# Designing a minibinder against LYR motif containing 4

The target is LYR motif containing 4 from Durocryptodira, and its sequence may represent just one domain of the protein.

Target sequence: MAASSRAQVLRLYRALLRESQRFTAYGYRTYAIRRIRDAFRENKHLKDSEEIQTLVNKARTNLEIIHRQVTIGQLYSTQKLVIESPENRDNLII

The binder begins as a two-helix, 64-residue design: SEAERKLRTVLAIASRIKQEADDIFIIAEGKSGEERERLERIAEALMNLRTELAIDAIRDYKSQ

The predicted pose of the binder on its target:
């Protein structure tokens, strides 16, 4: 149980870092990566299953936030082609 | 179209807010302690506002 939850935390940590690397803005990217690393280090030794589940839920929420920030940033870089295409208009995801 | 121009305008504003927030993150890197933390909170708040602005603009566009 604890080993399986730890593997899940590690997978989420890697996903958070991977998604953060997709930011094009240096300042926010550097900040996000530092906060992710610090949070993982501070919680690396958690053993209580309830605390681990709270961390997993928080990490999933943060991953969704980072993904939205990246997706919105991509709209700015290609906004004319993305917005003006009928196919892309129907597929815009927030 | 007018709807597309309005969306483009709001997204451009959101992009400028993101750039201002990024500049504040960079300034914060040169600070420490409470100073750095305050600047990071301000910049993070601007990023959140940018996201909300962009989301609202996309929803308005889809409703037309």
């Amino acid at each position: 149980m604890a080993a399986s939850s730890r593997a899940q935390v590690l997978r989420l940590y890697r996903a958070l870092l991977r998604e953060s690397q997709r930011f094009t803005a240096y300042g926010y990217r550097t900040y996000a990566i530092r906060r992710i690393r610090d949070a993982f280090r501070e919680n690396k030794h958690l053993k209580d299953s309830e605390e681990i589940q709270t961390l997993v839920n928080k990490a999933r929420t943060n991953l969704e936030i980072i993904h939205r920030q990246v997706t919105i940033g991509q709209l700015y870089s290609t906004q004319k082609l993305v917005i003006e295409s009928p196919e892309n208009r129907d597929n815009l995801i927030i | 179209s007018e709807a597309e121009r309005k969306l483009r305008t709001v997204l451009a504003i959101a992009s400028r807010i993101k750039q201002e927030a990024d500049d504040i993150f960079i300034i914060a890197e040169g600070k420490s302690g409470e100073e750095r933390e305050r600047l990071e909170r301000i910049a993070e708040a601007l990023m959140n506002l940018r996201t909300e602005l962009a989301i609202d603009a996309i929803r308005d566009y889809k409703s037309q």

The site spans three parts of the target: a tyrosine-rich stretch from Phe23 to Arg35, a helical face from Arg68 to Ile83, and a tail bearing Arg89, Leu92 and Ile94. Nothing here is measured in a lab; every structure and outcome is a computer prediction. All substitutions are in the binder, and each variant is compared with the baseline, the best design so far.

## 1. Lys18→Tyr

Problem: Is Lys18→Tyr an upgrade over the starting design for predicted binding?

Solution: Yes, it's an upgrade. On the first helix, the lysine only grazes target Thr24. Tyrosine rests against target Ala25 and hydrogen-bonds to its backbone, so a ring with a polar tip seems to suit this loop better than a flexible, charged chain. This variant becomes the baseline.

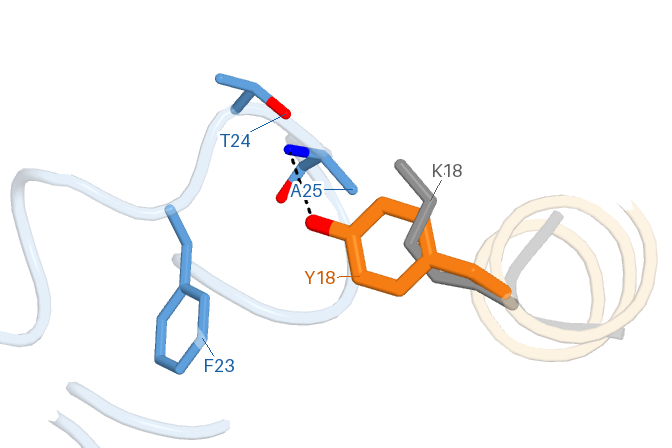
Lys18→Tyr beside target Phe23, Thr24 and Ala25, with the old side chain gray, the new one orange and target residues blue. Dashes in these pictures mark polar contacts in a single prediction; the text goes by what most predictions agree on, which may be fewer bonds.

## 2. Arg59→Met and Tyr61→Glu

Problem: How does a variant with Arg59→Met and Tyr61→Glu fare against the target?

Solution: It fares worse in the model. On the second helix, Arg59 lies against target Ile94, while Tyr61 both packs and hydrogen-bonds with target Arg89. Neither replacement keeps a steady contact, and neighbouring binder residues lose their hold on target Leu92 and Ile94. The baseline stands.

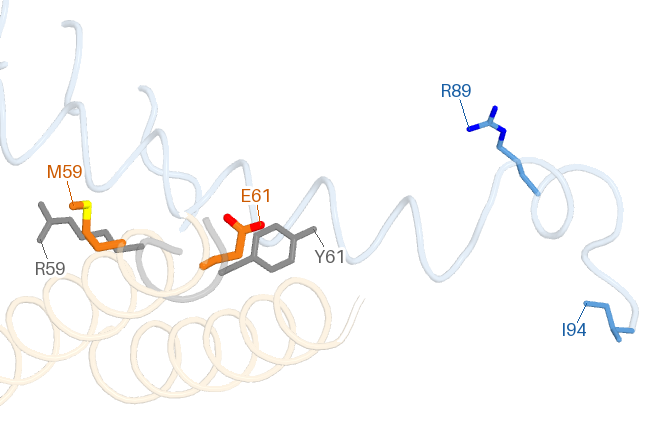
Tyr61→Glu and Arg59→Met with target Arg89 and Ile94.

## 3. Ala14→Leu and Arg36→Trp

Problem: Do Ala14→Leu and Arg36→Trp reduce the binder's predicted affinity?

Solution: Yes, it seems to fall sharply, and no reliable complex emerges. Ala14 sits against target Tyr76, where leucine may be too bulky. Replacing Arg36 removes a like charge near target Arg34 but adds a large ring. Either could be responsible, and neither is kept.

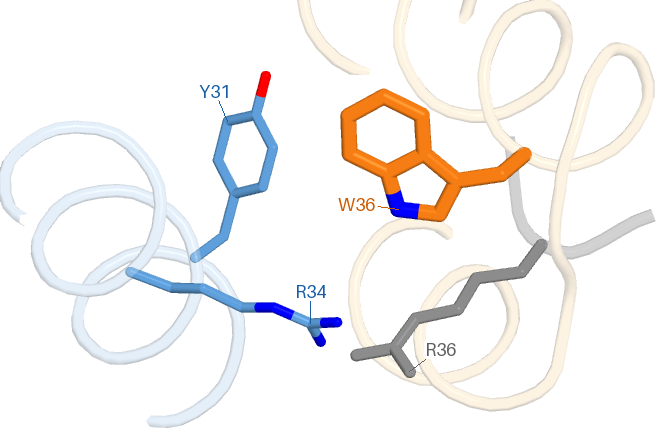
Arg36→Trp with target Tyr31 and Arg34.

## 4. Ile26→Arg

Problem: Is the Ile26→Arg variant better, worse or tied in predicted binding?

Solution: Tied. Both side chains lean on target Tyr26, arginine's long stem plausibly standing in for isoleucine. Elsewhere, binder Arg50 picks up target Ile72, while binder Tyr61 loses its hydrogen bond to target Arg89. The baseline is unchanged.

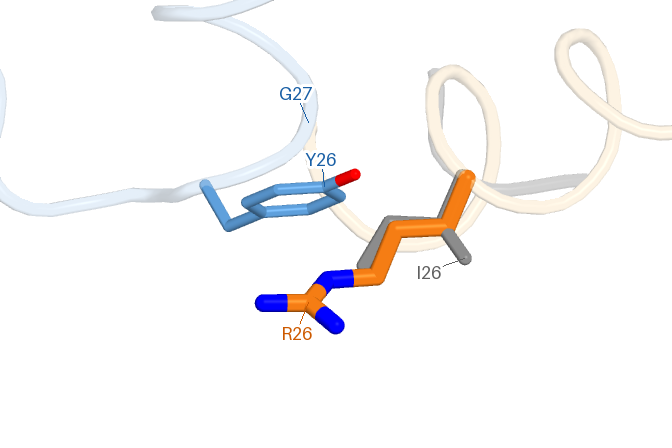
Ile26→Arg with target Tyr26 and Gly27.

## 5. Thr51→His and Arg59→Ile

Problem: In the model, do Thr51→His and Arg59→Ile tighten or loosen the complex?

Solution: Neither, to any clear degree. Histidine settles against target Arg68, Gln69 and Ile72, which threonine only brushes, and binder Glu44 gains a salt bridge to target Arg35. But position 59 leaves target Ile94, and binder Ala54 leaves target Ile72. Gains and losses may cancel, and the pair is set aside.

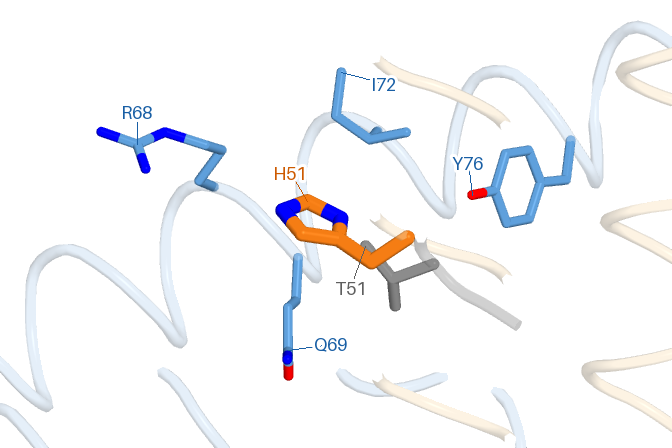
Thr51→His with target Arg68, Gln69, Ile72 and Tyr76.

## 6. Arg59→Met

Problem: Is Arg59→Met worth making on its own?

Solution: Not for binding; no real change is expected, so the baseline stays. Methionine gives up arginine's contact with target Ile94 at no evident cost. That points to Tyr61→Glu as the likely trouble in variant 2: glutamate could in principle pair with target Arg89, but it offers no ring to pack there.

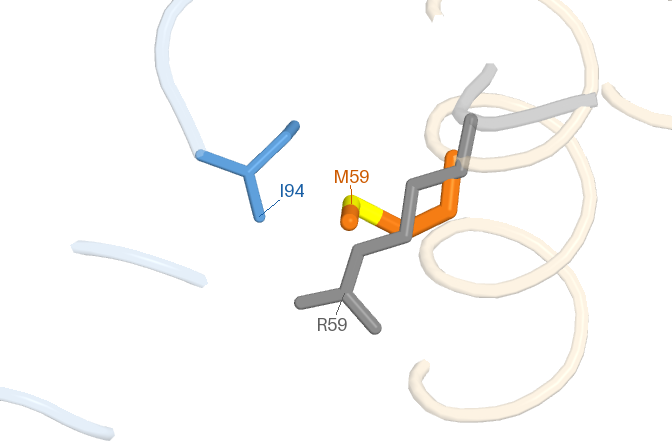
Arg59→Met with target Ile94.

## 7. Arg8→His, Glu29→Asp, Glu40→Arg and Arg50→Lys

Problem: Are Arg8→His, Glu29→Asp, Glu40→Arg and Arg50→Lys together an upgrade for predicted binding?

Solution: No, they are a steep downgrade, with no dependable placement, and are dropped. In the baseline, Arg8 and Glu40 form salt bridges with target Glu84 and Arg34, respectively. Glu29 skims target Tyr26 and Thr30, and Arg50 engages target Tyr76 and the Gln69 backbone. Putting a positive charge opposite target Arg34 is a natural suspect, though it is not tested alone.

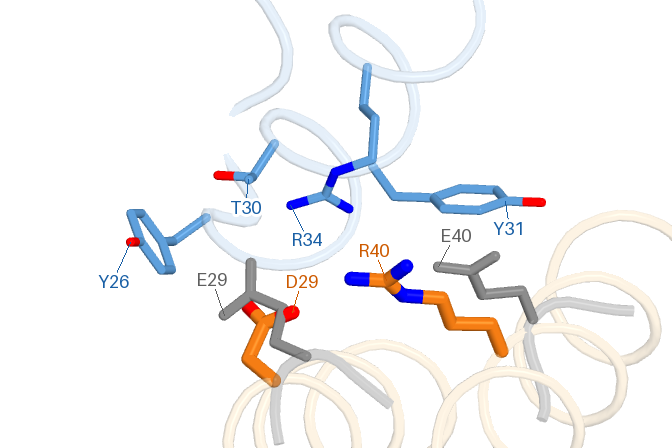
Glu40→Arg and Glu29→Asp with target Tyr26, Thr30, Tyr31 and Arg34.

## 8. Ile26→Arg and Arg50→Ser

Problem: How does the variant combining Ile26→Arg and Arg50→Ser fare?

Solution: It is predicted to fare better and becomes the baseline. Position 26 still leans on target Tyr26. Serine gives up arginine's bond to the target Gln69 backbone and hydrogen-bonds to target Tyr76 through both side chain and backbone. Binder Asn48 and Thr51 now reach target Gln69, and binder Tyr18 trades its bond to target Ala25 for packing on target Gly73.

Since Ile26→Arg alone is a tie, serine probably drives the gain, perhaps by letting the helices sit closer.

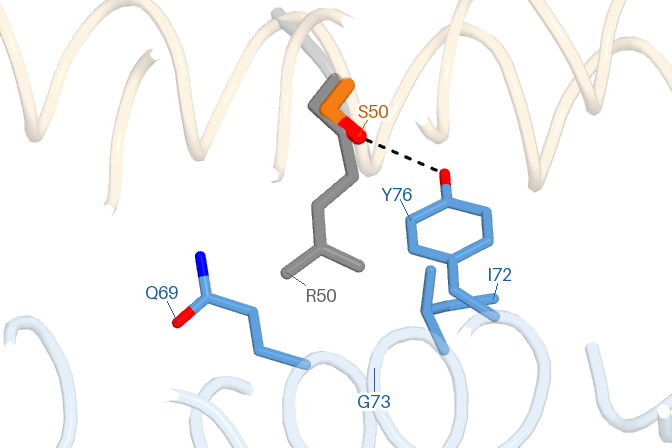
Arg50→Ser with target Gln69, Ile72, Gly73 and Tyr76.

## 9. Leu11→Trp, Arg26→Leu, Arg36→Trp and Asn48→Ser

Problem: Do Leu11→Trp, Arg26→Leu, Arg36→Trp and Asn48→Ser lower the computed affinity?

Solution: Yes, it drops greatly, and the baseline holds. Position 11 moves from target Leu81 to Leu75, Tyr76 and Val82. Binder Leu26 adds target Gly27, binder Trp36 covers target Tyr31 and Arg34, and binder Ser48 loses the bond to target Gln69. The binder shifts, breaking its Glu40 salt bridge to target Arg34, although one forms to Arg35. The bulky rings may gain contacts at the expense of overall fit.

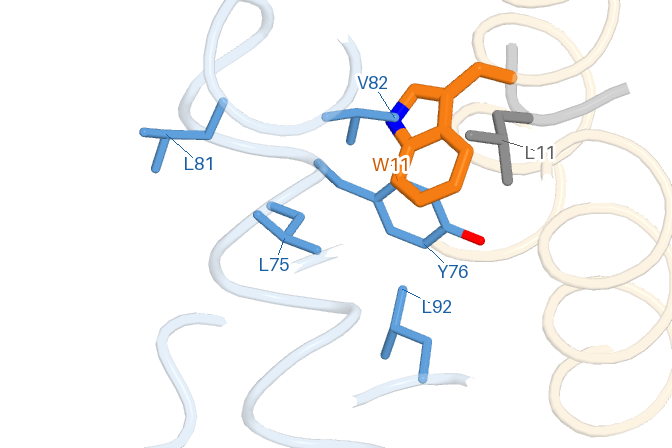
Leu11→Trp with target Leu75, Tyr76, Leu81, Val82 and Leu92.

## 10. Ile55→Thr and Arg59→Glu

Problem: Would you tag the variant with Ile55→Thr and Arg59→Glu as better, worse or a tie?

Solution: A predicted tie, so neither is adopted. Position 55 swaps target Arg68 for Ile94, and binder Thr51 gains target Ile72. Arg59 has no steady partner in this baseline, and glutamate only grazes target Ile94, which may be why reversing the charge matters so little.

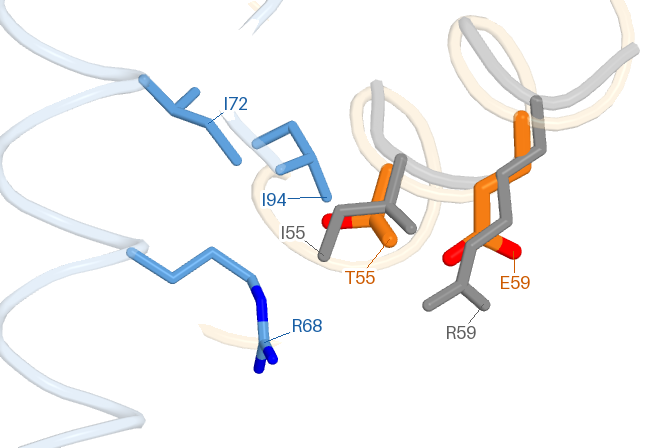
Ile55→Thr and Arg59→Glu with target Arg68, Ile72 and Ile94.

## 11. Phe25→Tyr

Problem: Does Phe25→Tyr tighten or loosen the modelled complex?

Solution: It loosens it severely, leaving no trustworthy arrangement, and is discarded. Binder Phe25 nestles against target Gly27, Tyr28 and Tyr31. Tyrosine adds only a hydroxyl, so this spot probably accommodates extra length or polarity poorly.

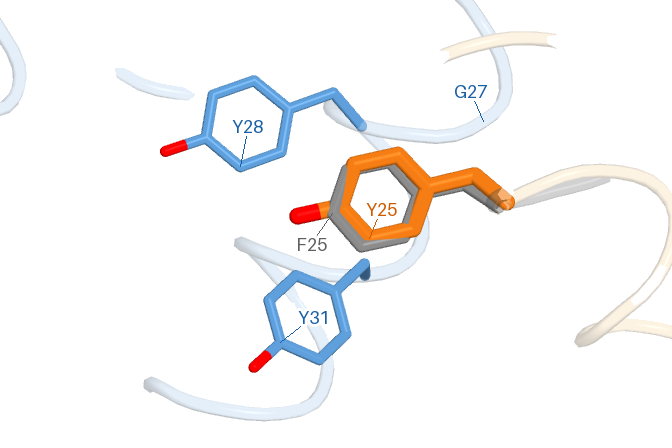
Phe25→Tyr laid onto the baseline's pose, with target Gly27, Tyr28 and Tyr31.

## 12. Asp22→Ser, Phe25→Tyr, Glu29→Ile and Ser50→Arg

Problem: Are Asp22→Ser, Phe25→Tyr, Glu29→Ile and Ser50→Arg worth making together?

Solution: Probably not; binding is predicted to fall a long way, and the baseline remains. Binder Ser22 keeps the bonds to the target Gly27 and Tyr28 backbone but no longer packs on target Ala25. Binder Tyr25 finds a place this time, though off target Gly27, and position 29 moves from target Tyr26 to Thr30. Binder Arg50 trades the bonds to target Tyr76 for contacts with Gln69 and Ile72. The result fits variants 8 and 11 without isolating a cause.

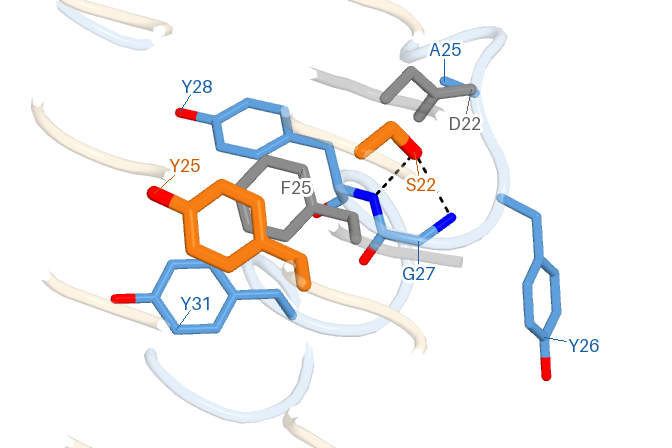
Asp22→Ser and Phe25→Tyr with target Ala25, Tyr26, Gly27, Tyr28 and Tyr31.

## 13. Ser15→Ala, Phe25→Leu, Glu52→Arg and Arg59→Lys

Problem: Do Ser15→Ala, Phe25→Leu, Glu52→Arg and Arg59→Lys upgrade predicted binding?

Solution: Yes, and all four enter the baseline. Binder Ala15 still meets target Tyr76, and binder Leu25 keeps target Gly27, Tyr28 and Tyr31. Positions 52 and 59 have no steady partner before or after. Binder Tyr18 and Ala21 close onto target Tyr28, with Tyr18 adding a backbone hydrogen bond, while binder Asn48 and Thr51 release target Gln69. The smaller leucine may make room around target Tyr28, but no single substitution can take the credit.

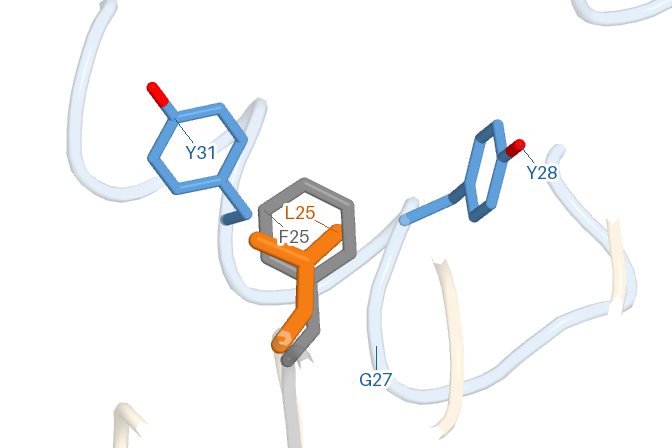
Phe25→Leu with target Gly27, Tyr28 and Tyr31.

## 14. Leu11→Gln, Ala12→Val, Ala15→Leu and Met47→Arg

Problem: How does a variant with Leu11→Gln, Ala12→Val, Ala15→Leu and Met47→Arg fare?

Solution: Far worse in the model, which finds no convincing complex, so none is kept. In the baseline, Leu11 lies on target Leu75 and Ile83, and Met47 on target Tyr28; both become polar. Ala15, against target Tyr76, and Ala12, just brushing target Gln79, both grow. Lost hydrophobic packing and crowding are each plausible causes.

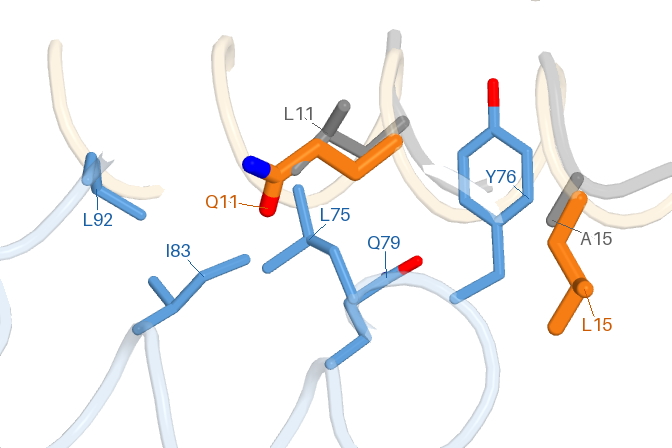
Leu11→Gln and Ala15→Leu laid onto the baseline's pose, with target Leu75, Tyr76, Gln79, Ile83 and Leu92.

## 15. Arg36→Ala and Ser50→Ala

Problem: Do Arg36→Ala and Ser50→Ala reduce the expected affinity?

Solution: Yes, drastically, with no reliable docking, and the baseline stays. Alanine lacks the hydroxyl through which binder Ser50 bonds to target Tyr76. Binder Arg36 packs against target Arg34 despite their like charges, and alanine is probably too short to do so. Either loss could matter.

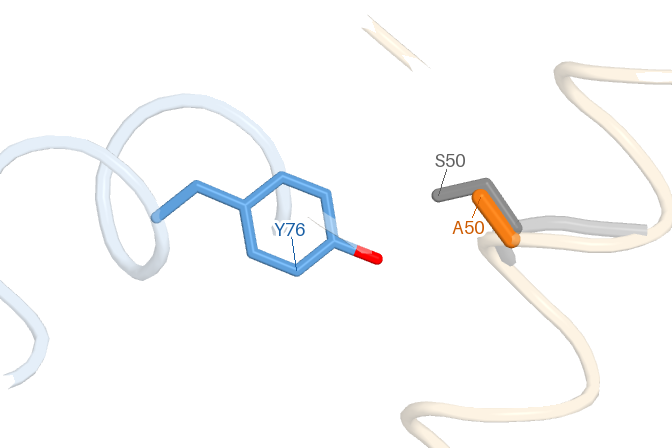
Ser50→Ala laid onto the baseline's pose, with target Tyr76.

## 16. Tyr18→Asn and Thr51→Gly

Problem: Is the variant with Tyr18→Asn and Thr51→Gly better, worse or tied?

Solution: Much worse by prediction, with no credible complex, and it is not adopted. Binder Tyr18 spans target Ala25, Tyr28, Gly73 and Tyr76, a reach asparagine is unlikely to match. Glycine removes the side chain that meets target Arg68 and Ile72, and may also destabilize the binder's helix.

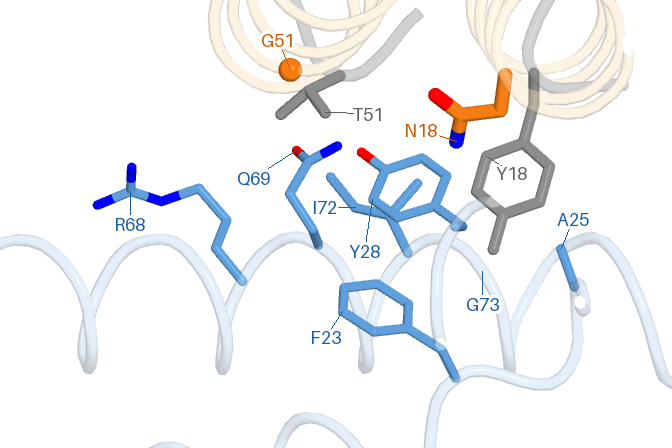
Tyr18→Asn and Thr51→Gly with target Phe23, Ala25, Tyr28, Arg68, Gln69, Ile72 and Gly73.

## What the target wants

The best design is variant 13, with a confidently modelled interface and far better predicted binding than the start. It carries Ser15→Ala, Lys18→Tyr, Phe25→Leu, Ile26→Arg, Arg50→Ser, Glu52→Arg and Arg59→Lys.

Final sequence: SEAERKLRTVLAIAARIYQEADDILRIAEGKSGEERERLERIAEALMNLSTRLAIDAIKDYKSQ

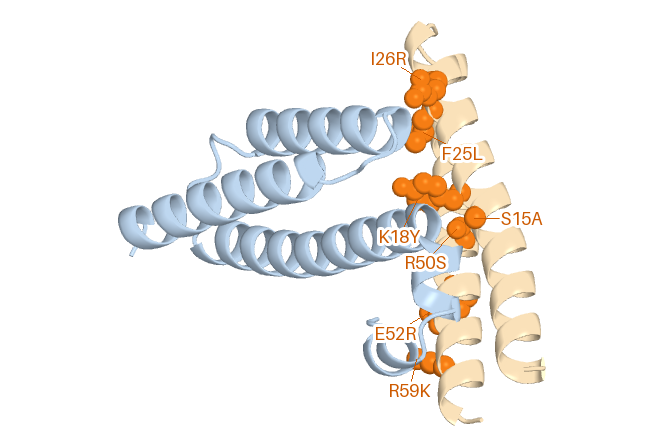
The final complex, with the target pale blue, the binder pale orange and side chains that differ from the start as orange spheres.

The predictions favor a binder fitted closely around the target's tyrosines. Binder Tyr18 bridges target Tyr28 and Tyr76, a nonpolar residue such as leucine at position 25 meets target Tyr28 and Tyr31, and a small, polar Ser50 bonds to target Tyr76. Tyr61 appears to secure the target's tail at Arg89 and Leu92.

With less direct evidence, they favor small residues at binder positions 14 and 15 and hydrophobic ones at 11 and 47. Binder Asp22 holds the target backbone at Gly27 and Tyr28, while acidic Glu40 and Glu44 face target Arg34 and Arg35. Position 59 tolerates varied chemistry.

The clearest things to avoid are tyrosine at binder position 25 and glutamate at 61. Extra bulk near target Tyr76, a positive charge at binder position 40 and replacing binder Arg36 also accompany large predicted losses, though only alongside other substitutions.